User: The target is a GyrI-like domain-containing protein from Bacillaceae.

Target sequence: MKHTIVERDAFQVAGIKKEISCDNEDKDIQLLWGEATKSGIADLLVQLNNGQINGLLAIYDNYNETQNTWDYWIATQFHGNVPDELSSFEVPPSRWVVFEVHGLIPEAIENVWKQIDSGWLPSNGYETADIASLEVYKEFYPYHSDSYSEIWVPIR

Starting minibinder: KKYKKVTKEEMKEELEEYIKDEEELKEIYEDIFEGDELTPWKIFFFFQRLYYSGADLEVFVEE

Predicted starting complex, target first:
């Protein structure tokens, strides 16, 4: 898989979040994207972005082993006073494996995740850090050929 | 490759093919079809819903 290793200082994100169940993950994620679309929050987040990571972020954080749940965010990198309708948190400083995702969404993202989940990190000598993982959507137009997105997996 | 452009009518027809729960369809229609315009995020959401409902999106890919 085409990838790079980057190091980033801590950064703030702003967005909306939902606790999702791993048993119903696809539906819970789709409902949150529906809410973001209906409310105009997705468009707001595009306008708010002022960080080095351009675009919208899907964020998986705070895995709860007892309940088998994640906190899932639709967010953007934003430094400043967060609007009242949004939540925020700080992504800790980390090293990252940044996977390049080429092709039409959602299939291209799914295919890269399947390869990551098949044990790519340990097979390449990496250990996942216990912090958020990201999907970075730099291009928002689904009719654009050769669409580019990224998956950021934190490593120790 | 890229997706073909779709009308609101075509989107509804495809959603109804894969999603049979009336309450779920109502929620999707409110999410996508509220307002006058299909924004890029609404179209992205449409393809996401079809894909995770088991649709083969290759039929929508422009050659």
């Amino acid at each position: 898989m085409k990838h790079t290793i980057v190091e980033r200082d801590a950064f703030q994100v702003a967005g909306i979040k939902k606790e999702i169940s791993c048993d119903n993950e696809d539906k819970d994620i789709q409902l949150l994207w529906g809410e973001a679309t209906k409310s105009g929050i997705a468009d707001l987040l595009v306008q708010l972005n002022n960080g080095q990571i351009n675009g919208l972020l899907a964020i998986y954080d705070n895995y709860n082993e007892t309940q088998n749940t994640w906190d899932y965010w639709i967010a953007t990198q934003f430094h400043g006073n967060v609007p009242d309708e949004l939540s925020s948190f700080e992504v800790p400083p980390s090293r990252w494996v940044v996977f390049e995702v080429h092709g039409l969404i959602p299939e291209a993202i799914e295919n890269v995740w399947k390869q990551i989940d098949s044990g790519w990190l340990p097979s390449n000598g990496y250990e996942t850090a216990d912090i958020a993982s990201l999907e970075v959507y730099k291009e928002f137009y689904p009719y654009h050929s050769d669409s580019y997105s990224e998956i950021w997996v934190p490593i120790r | 490759k890229k997706y073909k452009k779709v009308t609101k009518e075509e989107m509804k027809e495809e959603l109804e093919e894969y999603i049979k729960d009336e309450e779920e369809l109502k929620e999707i229609y409110e999410d996508i079809f509220e307002g006058d315009e299909l924004t890029p995020w609404k179209i992205f959401f449409f393809f996401q819903r079809l894909y995770y409902s088991g649709a083969d999106l290759e039929v929508f890919v422009e050659e």

All structures and binding outcomes here are computed predictions, not measurements. What do the binder substitutions F47E and Y52H do?

Reply: The mutant ranks lower than the starting design, which remains the parent. In helix 3, F47 only grazes target P106, while Y52 rests against target D26, Q30, P106 and E110 and hydrogen-bonds to E110. Histidine may be too short to do the same, but the mutant cannot be placed reliably, and either substitution could be responsible.

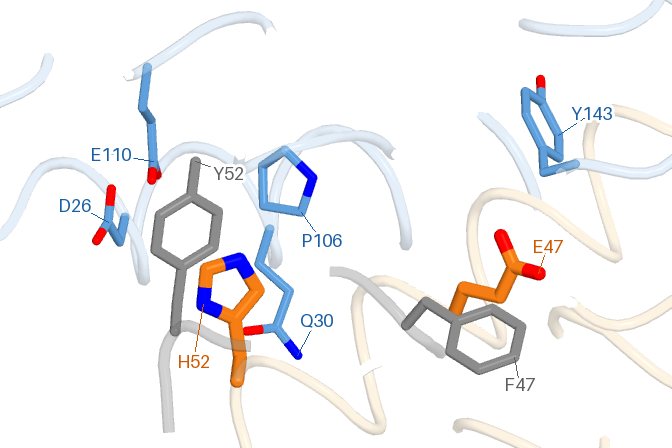
Y52H and F47E near target D26, Q30, P106 and E110, with old side chains gray, new ones orange and target residues blue. Throughout, dashed lines are the polar contacts of just the one model drawn; the text goes by what most predictions agree on, which may be fewer bonds.

User: What about K1M, E22P and F45Y?

Reply: They bring a large predicted gain, and this mutant becomes the parent. At the binder's tip, M1 settles against target L104, a hydrophobic partner that lysine only brushed. Y45 keeps phenylalanine's contacts with target W33 and G34, and position 22 stays off the interface. Binder E24 also gains a salt bridge to target K27, though binder R49 now sits near that same positive charge. No single substitution can be credited.

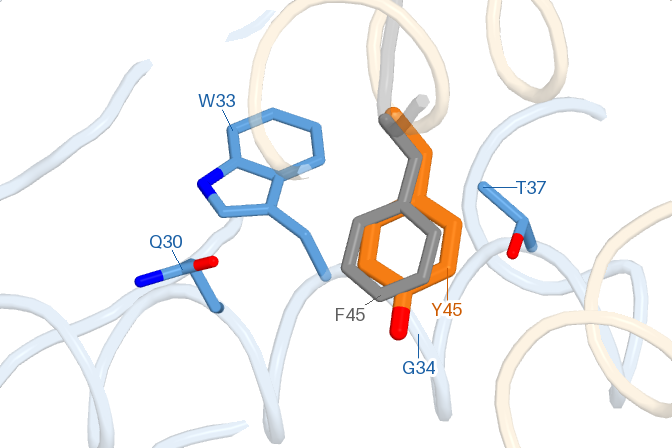
F45Y beside target Q30, W33, G34 and T37.

User: And K2Q, D31N and F44E?

Reply: This mutant scores far below the parent. Binder K2 skims target H144 and S145, D31 meets target G34 and K38, and F44 lies against target W33, I105 and Y137. Putting a charge into that hydrophobic patch is a plausible cause, though the mutant has no trustworthy pose to examine.

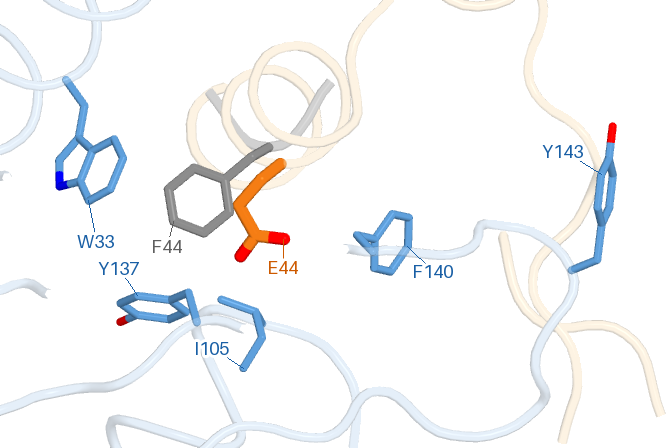
F44E among target W33, I105, Y137 and F140.

User: How do Y3F, E34L and I43V fare?

Reply: The model finds the mutant less likely to bind. Unlike Y3 in this parent, F3 holds contacts with target L104 and P142, including a backbone hydrogen bond to P142. V43 still touches target P142, while L34 gives up glutamate's faint contact with target K38. These contacts don't explain the loss.

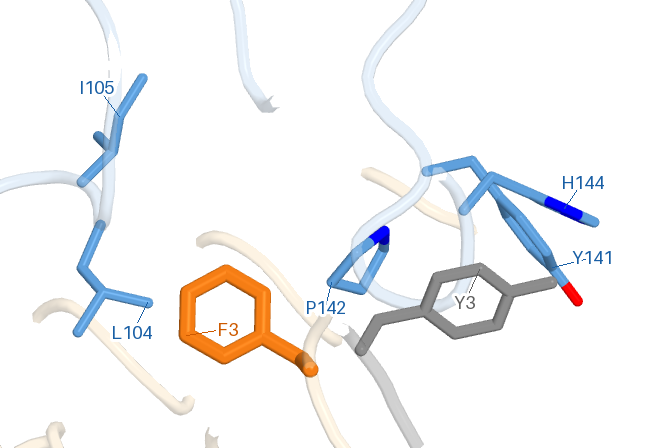
Y3F near target L104, I105, P142 and H144.

User: What happens with E14I and E34N?

Reply: The pair ranks higher and is carried forward. Binder position 14, in helix 1, makes no lasting target contact either way. In the loop, N34 hydrogen-bonds to the backbone of target K38, which glutamate hardly reached. Asparagine's amide suits that role, although I14 could contribute through the binder's own fold.

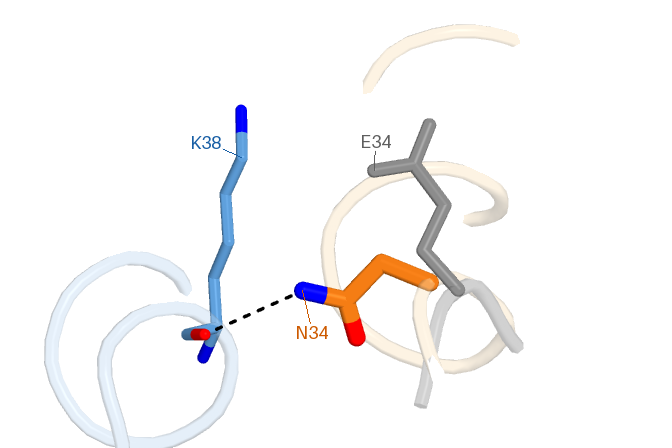
E34N beside target K38.

User: What comes of K4G, F44W and R49H?

Reply: A large predicted loss. In the parent, K4 brushes target Y143, F44 nestles among target W33, I105, Y137 and F140, and R49 hydrogen-bonds to target Q30. Tryptophan might crowd the patch and histidine might fall short of Q30, but the modelled placement is too uncertain to tell.

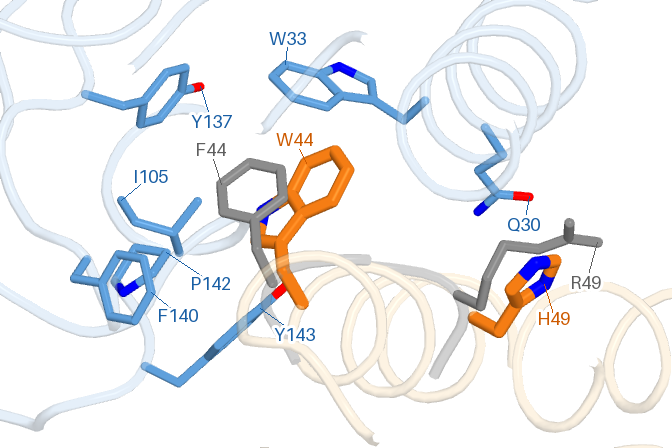
F44W and R49H with target Q30, W33, I105, Y137 and F140.

User: How about K2Y, T39K and I43M?

Reply: That combination scores below the parent. Binder K2 lies along target Y143, H144 and S145, whereas Y2 keeps only H144. M43 loses isoleucine's hold on target F140 and P142 and just grazes Y143. K39 turns threonine's contact with target D43 into a salt bridge, which apparently doesn't offset the thinner packing.

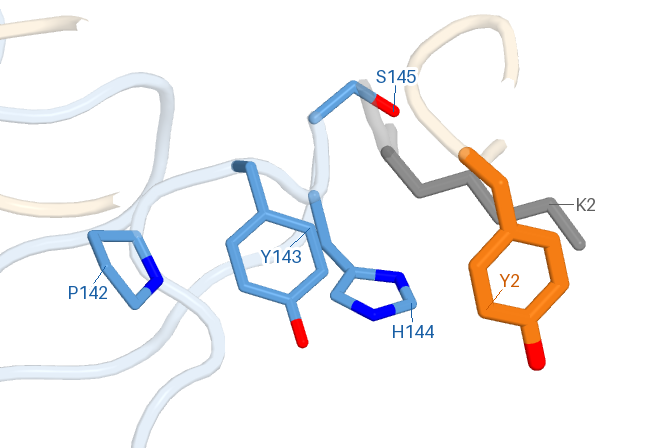
K2Y along target P142, Y143, H144 and S145.

User: And K2Q with E27D and R49E?

Reply: By the model, this mutant is much less likely to bind. The substitutions alter K2 on the target's Y143–S145 loop, E27 at the fringe of target L31, and R49 at target Q30. Reversing the charge at 49 might seem attractive with target K27 nearby, but no dependable complex emerges, and the three effects can't be separated.

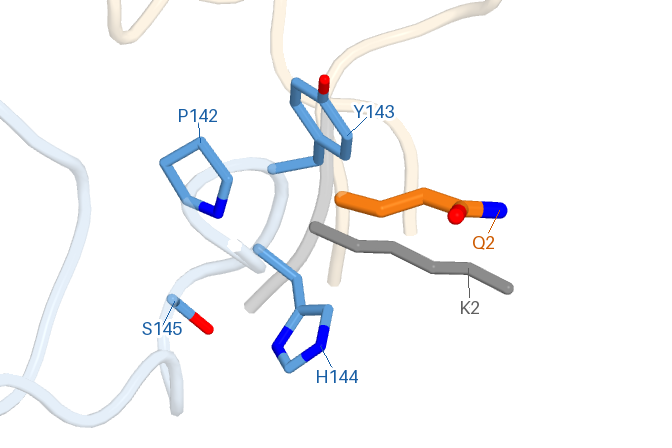
K2Q near target Y143, H144 and S145.

User: What does Q48M do alone?

Reply: It ranks about level with the parent, which stays. Methionine lies against target Q30 and W33 just as glutamine does, suggesting that this helix 3 position needs a side chain of that size more than it needs an amide.

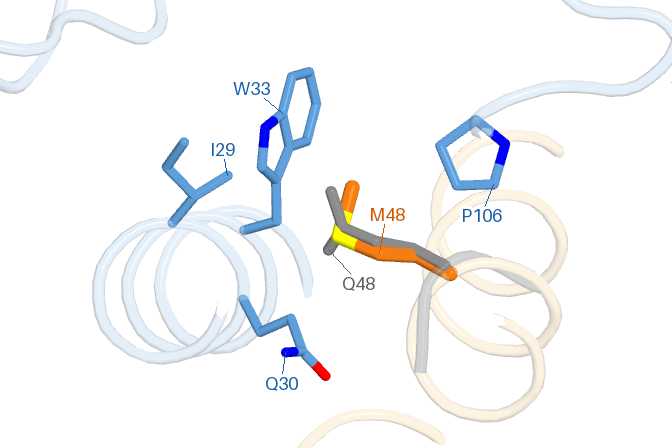
Q48M beside target I29, Q30, W33 and P106.

User: And Y52W alone?

Reply: It scores far below the parent. Tryptophan touches target I29 and Q30 but loses tyrosine's contacts with D26 and E110, including the E110 hydrogen bond. Binder Q48 also comes away from target Q30 and W33. The site seems to favor tyrosine's shape and hydroxyl, consistent with the earlier loss for the mutant containing Y52H.

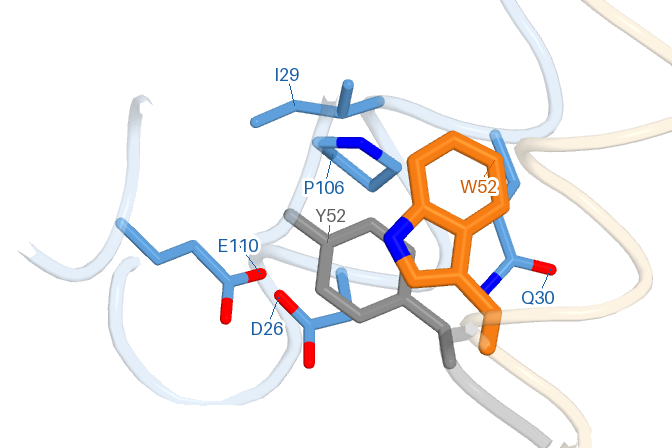
Y52W among target D26, I29, Q30 and E110.

User: What about G35T, E58K and V59E?

Reply: These loop substitutions give a predicted gain and join the parent. T35 and E59, like their predecessors, have no persistent target partner. K58 still skims target L104 and now also E107, while binder K2 loses its contacts with target Y143 through S145. A positive charge near E107 may help, but such faint contacts leave the gain largely unexplained.

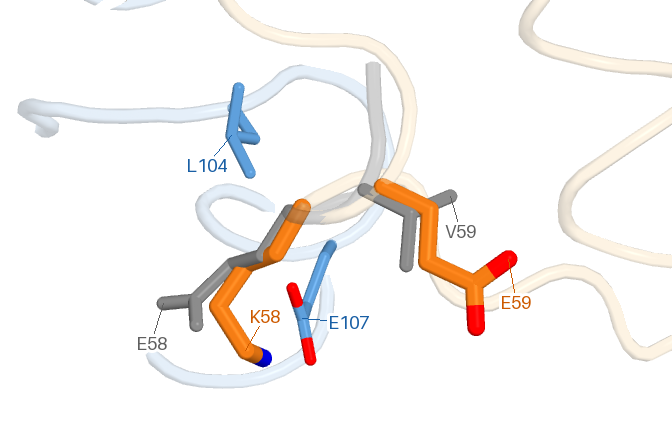
E58K and V59E with target L104 and E107.

User: How do I43V, F44T and R49K compare?

Reply: The mutant ranks far lower. V43 retains target P142 and Y143, and K49 still hydrogen-bonds to target Q30. T44, however, loses target W33, I105 and Y137 and only brushes F140 and P142. The salt bridge from binder E24 to target K27 also goes. Losing the aromatic ring is the likeliest cause, though it isn't isolated; every mutant replacing F44 has fared badly.

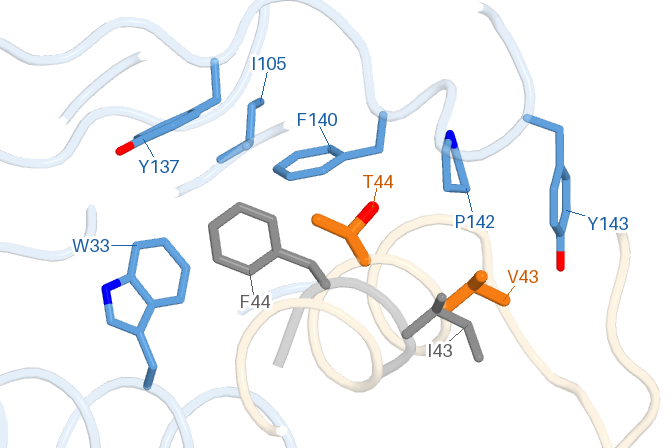
F44T and I43V near target W33, I105, Y137, F140, P142 and Y143.

User: What does R49H do by itself?

Reply: It produces a large predicted loss. Histidine still touches target Q30 and avoids the like-charge pairing with K27, but the hydrogen bond to Q30 disappears. Binder F44 also loses target Y137, and binder K5 loses target Y143. Arginine's reach and hydrogen bonding appear to outweigh any repulsion. This substitution could therefore account for the earlier loss with F44W, leaving tryptophan's own effect unknown.

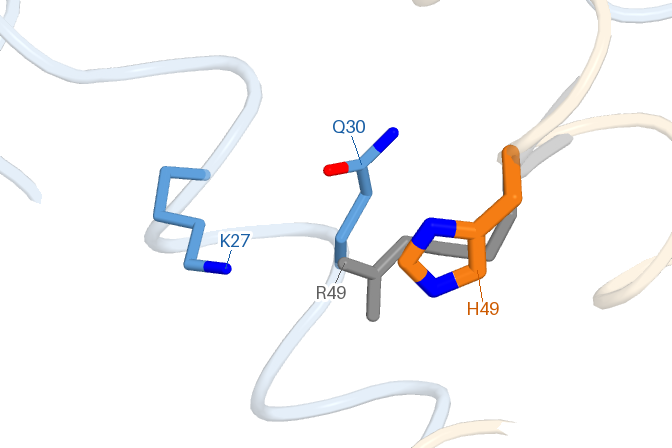
R49H beside target K27 and Q30.

User: And Y3M, P40F and Q48Y?

Reply: The model makes this mutant far less likely to bind. In this parent, Y3 spans target L104 and Y143 through S145, with hydrogen bonds to the backbones of I105 and Y143; M3 keeps only a contact with Y143. F40 touches target E139 where proline touched P142, and Y48 trades target W33 for P106. Loosening the N-terminal loop probably matters, but the two bulkier rings may also hurt.

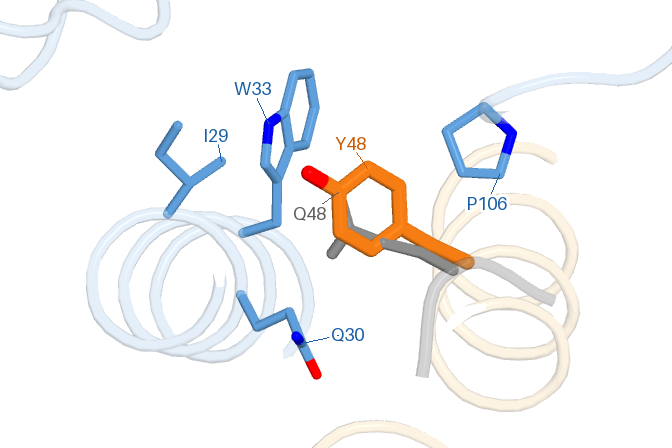
Q48Y near target I29, Q30, W33 and P106.

User: What is the effect of V6L?

Reply: It scores above the parent and is kept. Valine grazes target Y143, whereas leucine makes no consistent target contact. However, binder M1 regains target L104, and K2 regains target Y143 and H144. The benefit looks indirect, perhaps because the larger side chain repositions the N-terminal loop.

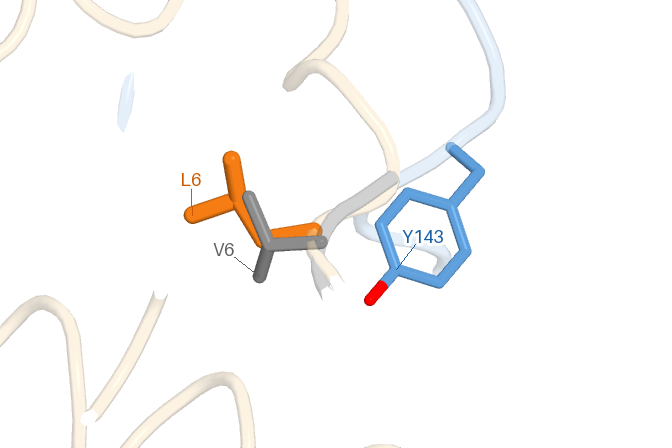
V6L near target Y143.

User: And Y45K?

Reply: It ranks far below the parent. Y45 covers target W33, G34 and T37, and the lysine mutant has no convincing bound pose. Glycine leaves a flat spot on the target helix that a phenylalanine or tyrosine ring can cover, and a flexible, charged side chain probably fits it poorly.

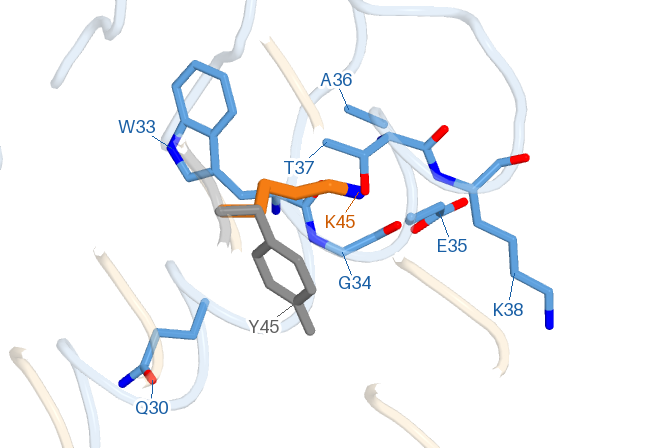
Y45K laid onto the parent's pose, near target W33, G34, T37 and K38.

User: Which design is best overall?

Reply: The V6L mutant, which ranks far higher than the start and has a confidently predicted interface. It carries K1M, V6L, E14I, E22P, E34N, G35T, F45Y, E58K and V59E.

Final sequence: MKYKKLTKEEMKEILEEYIKDPEELKEIYEDIFNTDELTPWKIFYFFQRLYYSGADLKEFVEE

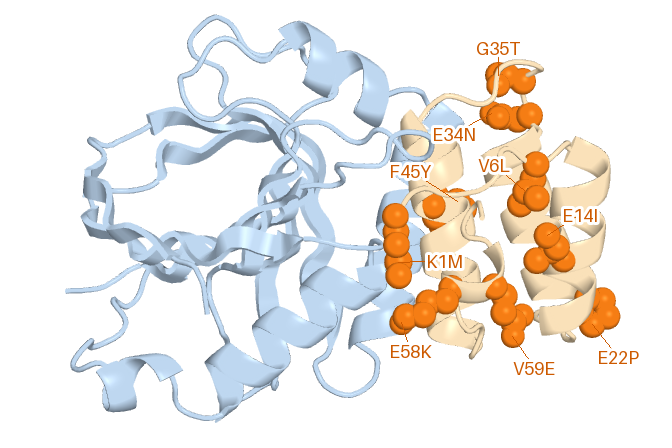
The final complex, with the target pale blue, the binder pale orange and side chains that differ from the start as orange spheres.

User: What does this target want from a binder?

Reply: The predictions favor an aromatic face on binder helix 3. W41, F44 and Y45 surround target W33, with W41 also reaching V46 and L56, F44 meeting I105, Y137 and F140, and Y45 covering G34. W41 was never varied, nor was Y51, which lies against target P106, E107 and E110, so their importance is inferred from contacts.

Single substitutions support keeping binder Y52, hydrogen-bonded to target E110, and R49, hydrogen-bonded to target Q30. Position 48 accepts glutamine or methionine.

Around this core, the best design lays M1, K2 and Y3 against target L104 and the P142–S145 loop, helped by leucine at 6, and sets I43 against target P142 and Y143. Binder N34 hydrogen-bonds to the backbone of target K38, while binder E24, E30 and K58 form salt bridges with target K27, K38 and E107, respectively.

The predictions argue against lysine at 45, histidine at 49 and tryptophan at 52. Less directly, from combined substitutions, they disfavor small or charged residues at 44 and replacing Y3 or I43.